Researcher: The target is an archaeal DUF4258 domain-containing protein, possibly just one domain of it: MRDIHSLPILFTTHAAMALLERFKLDLDEAKHCIKTARIEKPIEKDGSIGILQSSSGIYKIRFVCTIKRNTPVIITAEECQ

The starting antibody Fv, with its heavy (HC) and light (LC) chains each numbered sequentially, is: VH: QVQLVQSGAELKKPGSSVKVSCKASGYTFTDHSINWVKQAPGQGLEWIGRILGLFGITHYNQDFKDKATLTVDKSTNTAYMELSSLRSEDTAVYYCARSYSFSGFDWGQGTLVTVSS VL: DIQMTQSPSTLSASVGDRVTITCKASENIKNFLSWYQQKPGKAPKLLIYGATSLHTGVPSRFSGSGSGTDFTLTISSLQPDDFATYYCGQRGYDPATFGQGTKVEVK

A model of the two together, with the target as the first chain:
Amino acid sequence: MRDIHSLPILFTTHAAMALLERFKLDLDEAKHCIKTARIEKPIEKDGSIGILQSSSGIYKIRFVCTIKRNTPVIITAEECQ
Amino acid sequence: QVQLVQSGAELKKPGSSVKVSCKASGYTFTDHSINWVKQAPGQGLEWIGRILGLFGITHYNQDFKDKATLTVDKSTNTAYMELSSLRSEDTAVYYCARSYSFSGFDWGQGTLVTVSS
Amino acid sequence: DIQMTQSPSTLSASVGDRVTITCKASENIKNFLSWYQQKPGKAPKLLIYGATSLHTGVPSRFSGSGSGTDFTLTISSLQPDDFATYYCGQRGYDPATFGQGTKVEVK
């Protein structure tokens, strides 16, 4: 599995909107959360879905991500229940 | 160091428009939203809206949706707020502010917009 | 919209006094509360974020407490530099909203 914590991170438009609408988090704070996140589901190969879990303040956040061309891409973010 | 430098004071007539700039430095512009806040003379603070630098995603206070238009220029790390159809009640200091952590704002120096006949 | 109500609106105090300003939110805003200091002709300055966290460079005589709907800013021993207007604000929920301000002035 790739070490997503050490790579530059990209966000889709949908992920950026979800972070702002659901959590009022800008991408800098989201990158901080991702850097300290626990890997719930690793990305097995390019194009596969991975899941990271993190906390920011009182939020428990689930980041849905993939890797395309050696670059992690955040697809969406959701509140953990 | 983080800096938000706003354009200078504006004196405008009713019915005209004004575009205030906010040039950012000292951080990754595309990772933060720029917020805009109105402070009328002797009054408190009123949030106008925000715009995310990366994609230009906007969210407006409903009270300002027909008054303010927010844009960004990523090539110059500059956010803009345009106020349309100016009236005397639009006279205020307007601040741009960068998000700080999950709850705070770092503020620019403010821009006085005066609307008078 | 979440209403932020500060008490008192104006406070007269002397250097050395313990000053307490309260802020009440009309709905639960968790810890998404910040405190700002503003002097005439100046931009607001961030003091406290996340209800309790001291911003870098802010003197330790400032502190914040509370969560949910009831929040407090305390200045343990007022200094001459602390005469100003103080605002609470939340940006956890749209639209972001601010208290009406508390002016701390010389007794």

Modeller: Structures and binding changes alike come from computation, not from the lab.

Researcher: Is HC D31P + L52A expected to increase affinity?

Modeller: No, a large decrease is expected, and the mutant cannot be placed reliably. In CDR-H1, D31 makes backbone hydrogen bonds with target L27 and D28 and a salt bridge with target K31. In CDR-H2, L52 lies against target L20 and L27. Proline lacks both the charge and the backbone NH, and alanine has little reach, so either could be responsible.

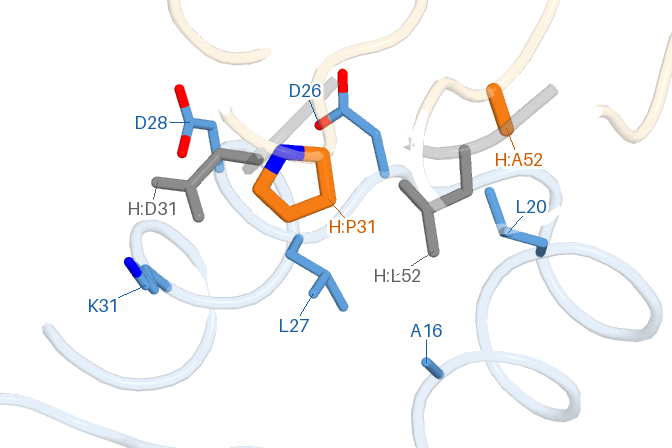
HC D31P + L52A near target L20, L27, D28 and K31, with old side chains gray, new ones orange and target residues blue. Each close-up shows one of several predicted models, with close polar atoms joined by dashes; the text goes by what most predictions agree on, which may be fewer bonds.

Researcher: Does HC H32R + LC D94E help or harm binding?

Modeller: It harms predicted binding, leaving the arrangement uncertain. HC H32 rests against target D28, and LC D94 against target K24. Both replacements look suitably charged, so their extra length may be the problem.

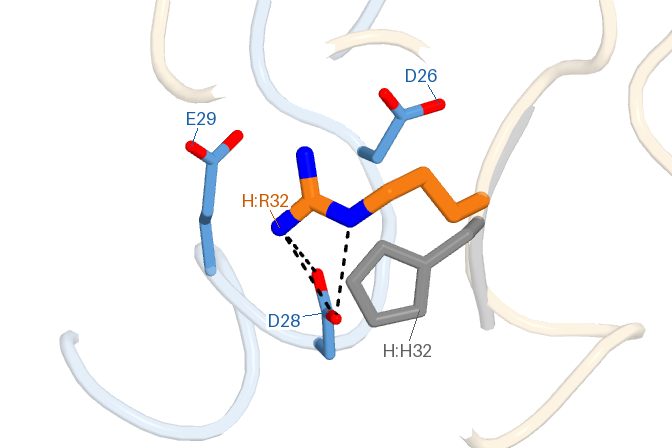
HC H32R near target D26, D28 and E29.

Researcher: After HC F55S + LC Y93A, does binding go down?

Modeller: Yes, predicted binding falls steeply, with no dependable placement. HC F55 covers target T12, T13 and A16 at the start of a helix, whereas LC Y93 only grazes target K24. Losing the phenyl ring is the likelier cause, though neither substitution is isolated.

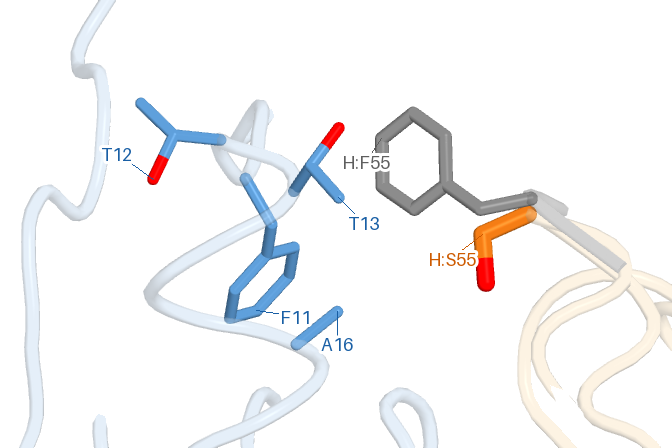
HC F55S, overlaid on the incumbent's pose, near target T12, T13 and A16.

Researcher: With HC L54F + LC Y93F, is binding tightened or loosened?

Modeller: Tightened, by the look of the prediction, so this becomes the incumbent. LC F93, without the hydroxyl, settles against target I58, while HC F54 keeps only a trace of leucine's contact with target L27. HC R50 picks up target L20, HC F102 picks up target L25, and HC L52 trades target L20 for D26. HC S33 loses a hydrogen bond to target D26 but keeps the backbone one. The gain may reflect this wider repacking.

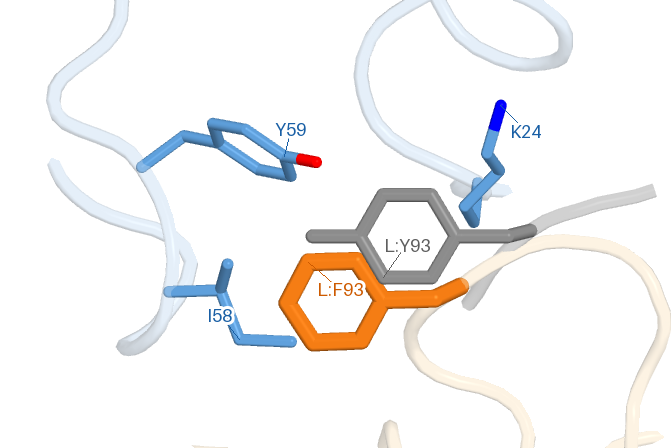
LC Y93F near target K24, I58 and Y59.

Researcher: Should HC S33D + F55Y raise affinity?

Modeller: No, a large drop is expected, and the binding geometry is unresolved. Aspartate puts a negative charge where HC S33 meets target D26, inviting repulsion. Tyrosine adds a hydroxyl that may not fit against target T12, T13 and A16.

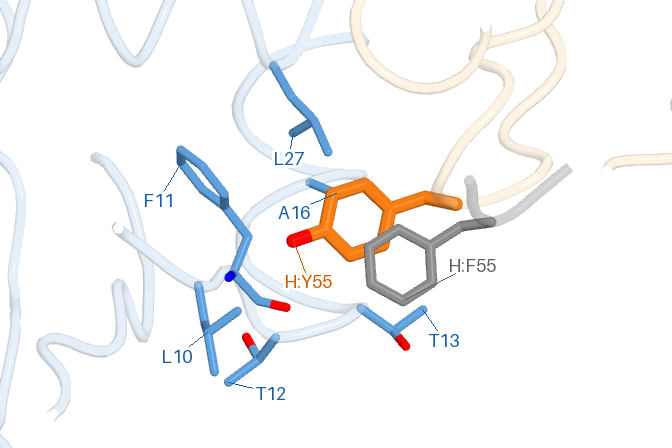
HC F55Y, overlaid on the incumbent's pose, near target T12, T13 and A16.

Researcher: Tell me plainly whether HC S99N + LC F32H helps or harms.

Modeller: It helps predicted binding, and both substitutions carry forward. In CDR-H3, S99 hydrogen-bonds to target D26; the longer asparagine touches D26 and reaches target E29 with a hydrogen bond. In CDR-L1, histidine keeps phenylalanine's contact with target I58 but gives up S56 and G57. An amide suits this acidic patch, though the credit cannot be divided.

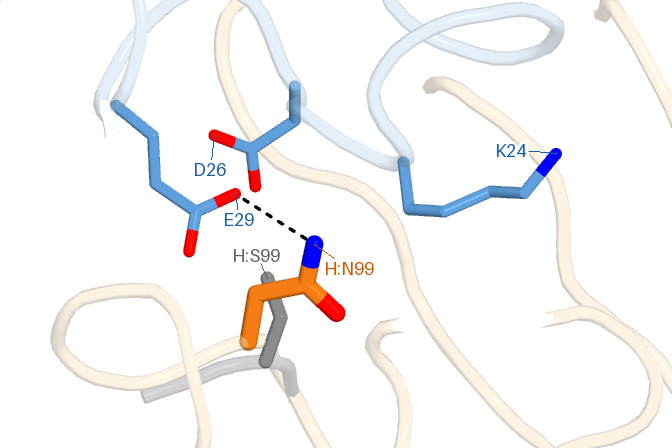
HC S99N near target K24, D26 and E29.

Researcher: Does binding fall with LC K30Y + R91V?

Modeller: Yes, it is predicted to fall sharply, and no trustworthy complex emerges. In the incumbent, LC K30 lies along target I58 and hydrogen-bonds to its backbone, while LC R91 in CDR-L3 forms a salt bridge with target E29. Both positive charges disappear, and valine cannot replace that bridge.

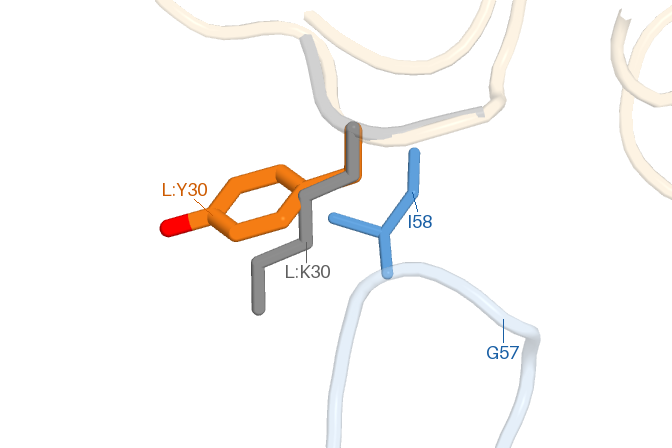
LC K30Y, overlaid on the incumbent's pose, near target G57 and I58.

Researcher: Does LC R91W alone tighten or loosen it?

Modeller: It loosens modelled binding greatly, again without a reliable placement. This isolates position 91: tryptophan offers bulk but no charge for target E29, suggesting that the salt bridge matters.

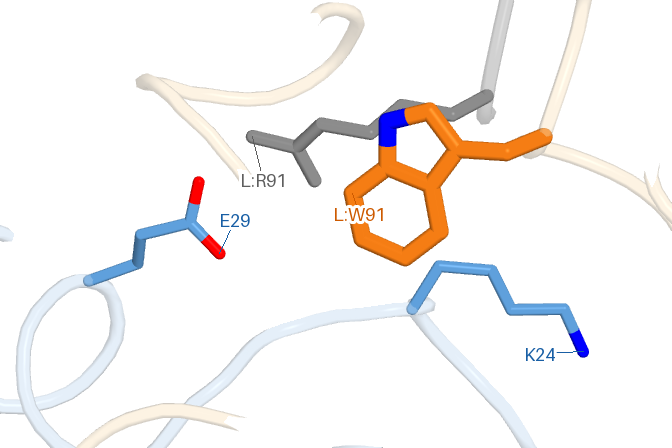
LC R91W near target K24 and E29.

Researcher: Is an affinity increase expected from HC S33A?

Modeller: Yes, an increase is expected, making this the incumbent. The hydrogen bond to target D26 involves the backbone, so alanine keeps it. HC R50 and H59 regain contacts with target L20 and E21, respectively, which the previous incumbent lacked. The hydroxyl seems dispensable, and removing it may let the neighbours sit closer.

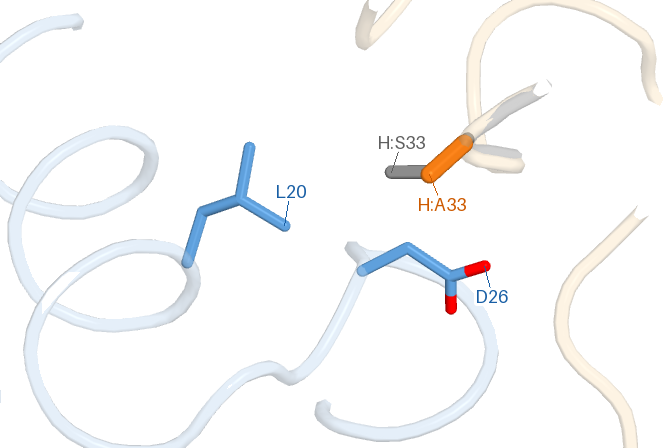
HC S33A near target L20 and D26.

Researcher: Does HC L52S + N99L help or harm?

Modeller: It does severe harm in the prediction, which cannot position the binder with confidence. Serine probably fails to fill leucine's space against target D26 and L27, and leucine at 99 cannot make asparagine's hydrogen bond to target E29.

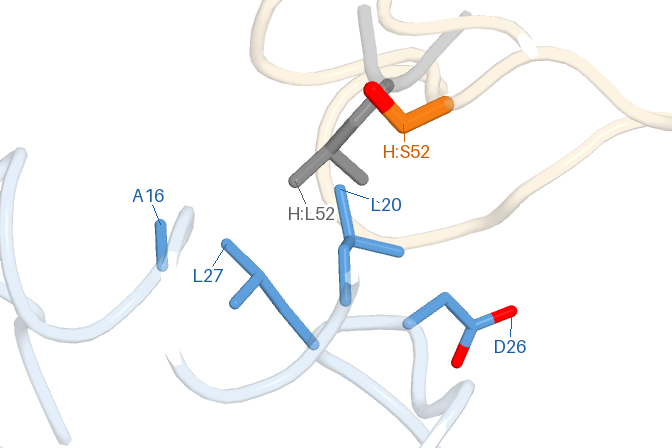
HC L52S near target L20, D26 and L27.

Researcher: And after HC L52D + N99G, is binding going down?

Modeller: Yes, far down by prediction, with the docking unclear. Aspartate brings a like charge toward target D26, and glycine leaves no side chain for target E29. Either could explain it.

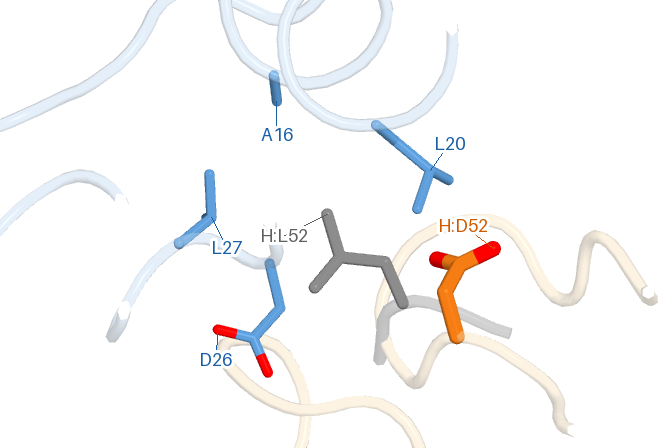
HC L52D near target L20, D26 and L27.

Researcher: Is binding tighter or looser with LC H32M + R91E?

Modeller: Much looser as modelled, with no convincing bound arrangement. Glutamate turns the attraction to target E29 into likely repulsion, consistent with the other losses at 91. That obscures whether methionine can replace histidine against target I58.

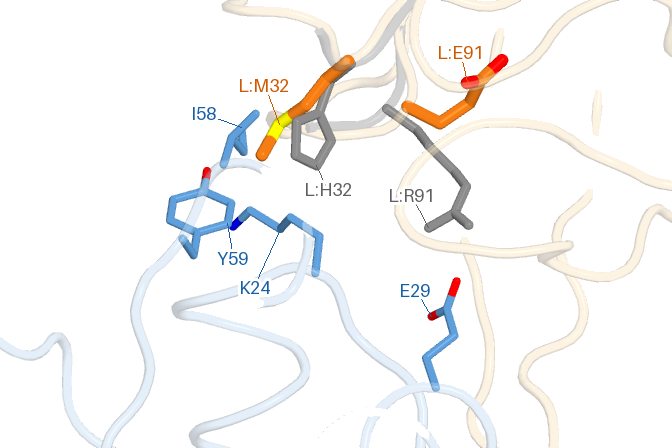
LC H32M + R91E, overlaid on the incumbent's pose, near target E29 and I58.

Researcher: Would HC R50E + F55Y increase affinity?

Modeller: No, a large decrease is expected, and the orientation is uncertain. HC R50 sits near the like-charged target K24, so reversing its charge looks attractive, but it also leans on target L20, which glutamate may not reach. Tyrosine at 55 now features in another loss, though never alone.

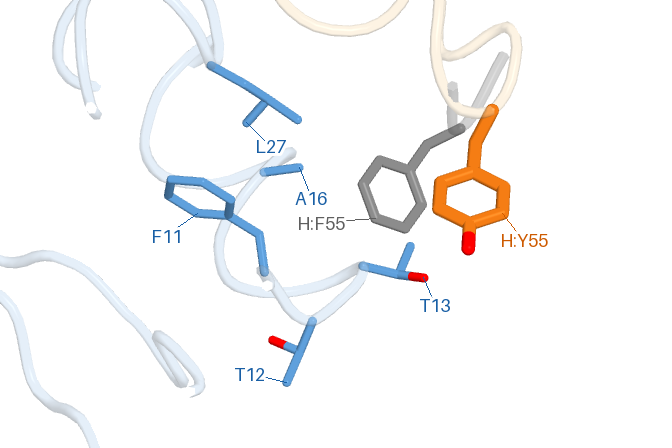
HC F55Y, overlaid on the incumbent's pose, near target T12, T13 and A16.

Researcher: Plainly, does HC N99T + Y100R help or harm?

Modeller: It harms predicted binding badly. Threonine hydrogen-bonds to target D26, as HC H32 now does, but loses asparagine's bond to target E29. Arginine at 100 only brushes E29, like the tyrosine before it. LC K30 also lets go of target I58. Bonding to D26 seems a poor exchange for those contacts.

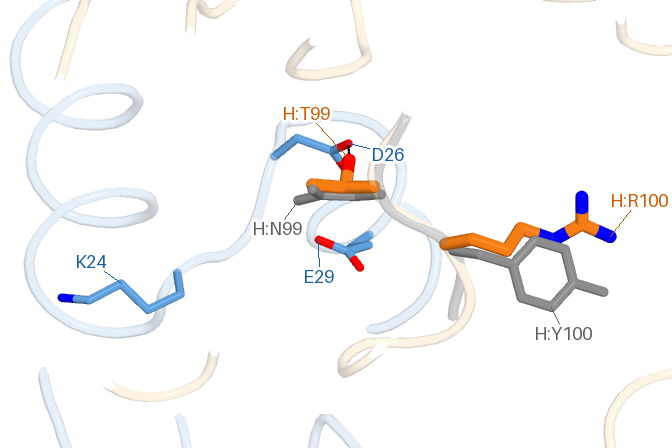
HC N99T + Y100R near target K24, D26 and E29.

Researcher: Does binding drop after HC D31E + LC H32W?

Modeller: No, it is predicted to stay about level, so the incumbent stands. Glutamate keeps the backbone bonds and the salt bridge with target K31, but its charge lies near target D28. Tryptophan keeps target I58, adds K24, L25 and S56, and hydrogen-bonds to the S56 backbone, while LC K30 loses its bond to I58. Gains and losses may cancel.

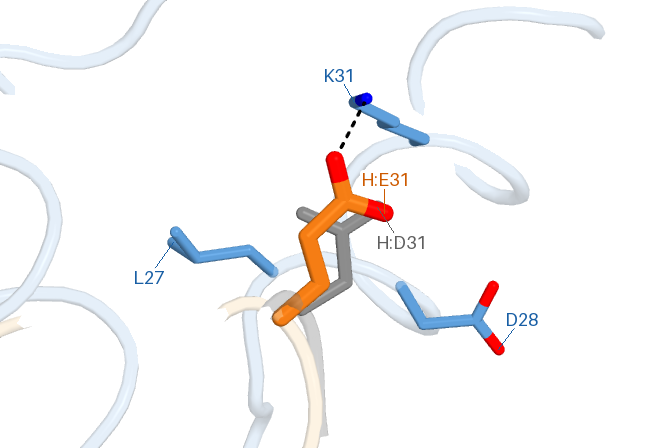
HC D31E near target L27, D28 and K31.

Researcher: With HC L52F + LC F93E, is it tightened or loosened?

Modeller: Loosened, going by the prediction. HC F52 keeps target D26 and L27 and adds L20, but HC R50 and I57 both lose L20, and I57 loses target A16 too. Despite some new contacts elsewhere, the ring may be crowding out its neighbours. LC 93 is marginal either way, now skimming target K24 instead of Y59.

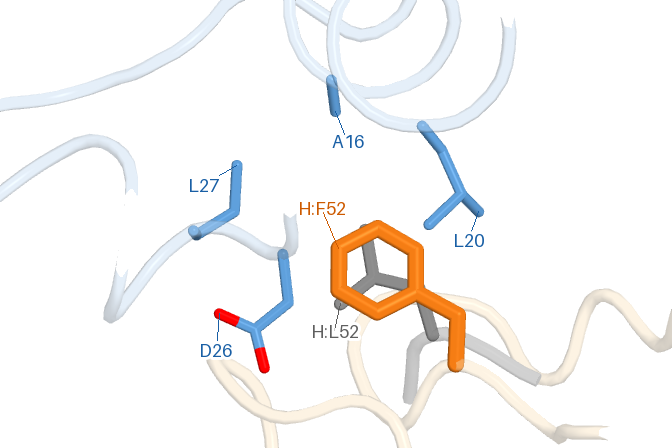
HC L52F near target A16, L20, D26 and L27.

Researcher: Is HC F55N + LC H32F expected to improve affinity?

Modeller: No, a decrease is expected. Asparagine hardly reaches target T13 and A16 and leaves T12. HC I57 loses target A16 and L20, and HC L52 loses target L27. LC F32 touches target I58 and Y59, but the thinner CDR-H2 contact probably outweighs that.

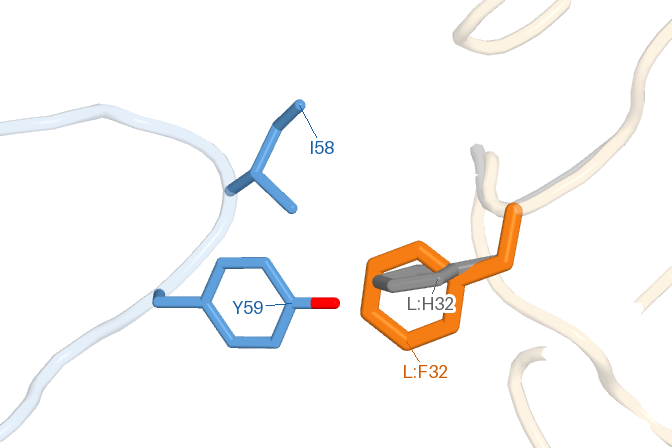
LC H32F near target I58 and Y59.

Researcher: Which design is best overall?

Modeller: The one carrying HC S33A + L54F + S99N and LC F32H + Y93F. Its predicted binding is far better than the start's, with moderate confidence in the interface: VH: QVQLVQSGAELKKPGSSVKVSCKASGYTFTDHAINWVKQAPGQGLEWIGRILGFFGITHYNQDFKDKATLTVDKSTNTAYMELSSLRSEDTAVYYCARNYSFSGFDWGQGTLVTVSS VL: DIQMTQSPSTLSASVGDRVTITCKASENIKNHLSWYQQKPGKAPKLLIYGATSLHTGVPSRFSGSGSGTDFTLTISSLQPDDFATYYCGQRGFDPATFGQGTKVEVK

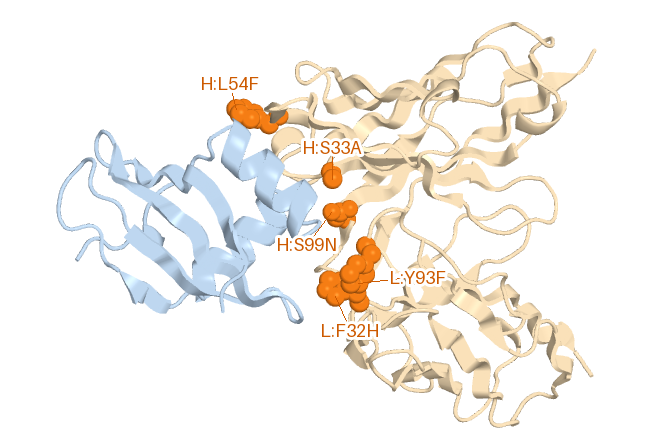
The final complex, with the target pale blue, the binder pale orange and side chains that differ from the start as orange spheres.

Researcher: What does this target want from a binder?

Modeller: The predictions favor hydrophobic CDR-H2 side chains along the target surface from T12 to L27: phenylalanine at HC 55, isoleucine at 57 and leucine at 52, with R50 alongside. At the acidic target D26 and E29, they favor alanine at HC 33, an amide at HC 99 and arginine at LC 91, with HC F102 nearby. Target K31 pairs with an acid at HC 31, and target K24 with LC D94. Target I58 is held by LC K30 and a ring at LC 32, histidine in the best design.

They disfavor acids facing target D26 or E29, polar replacements at HC 55, shrinking or enlarging HC L52, proline at HC 31, and losing LC R91. Only the preferences at HC 33 and LC 91 rest on single substitutions; the others are inferred from paired changes and modelled contacts.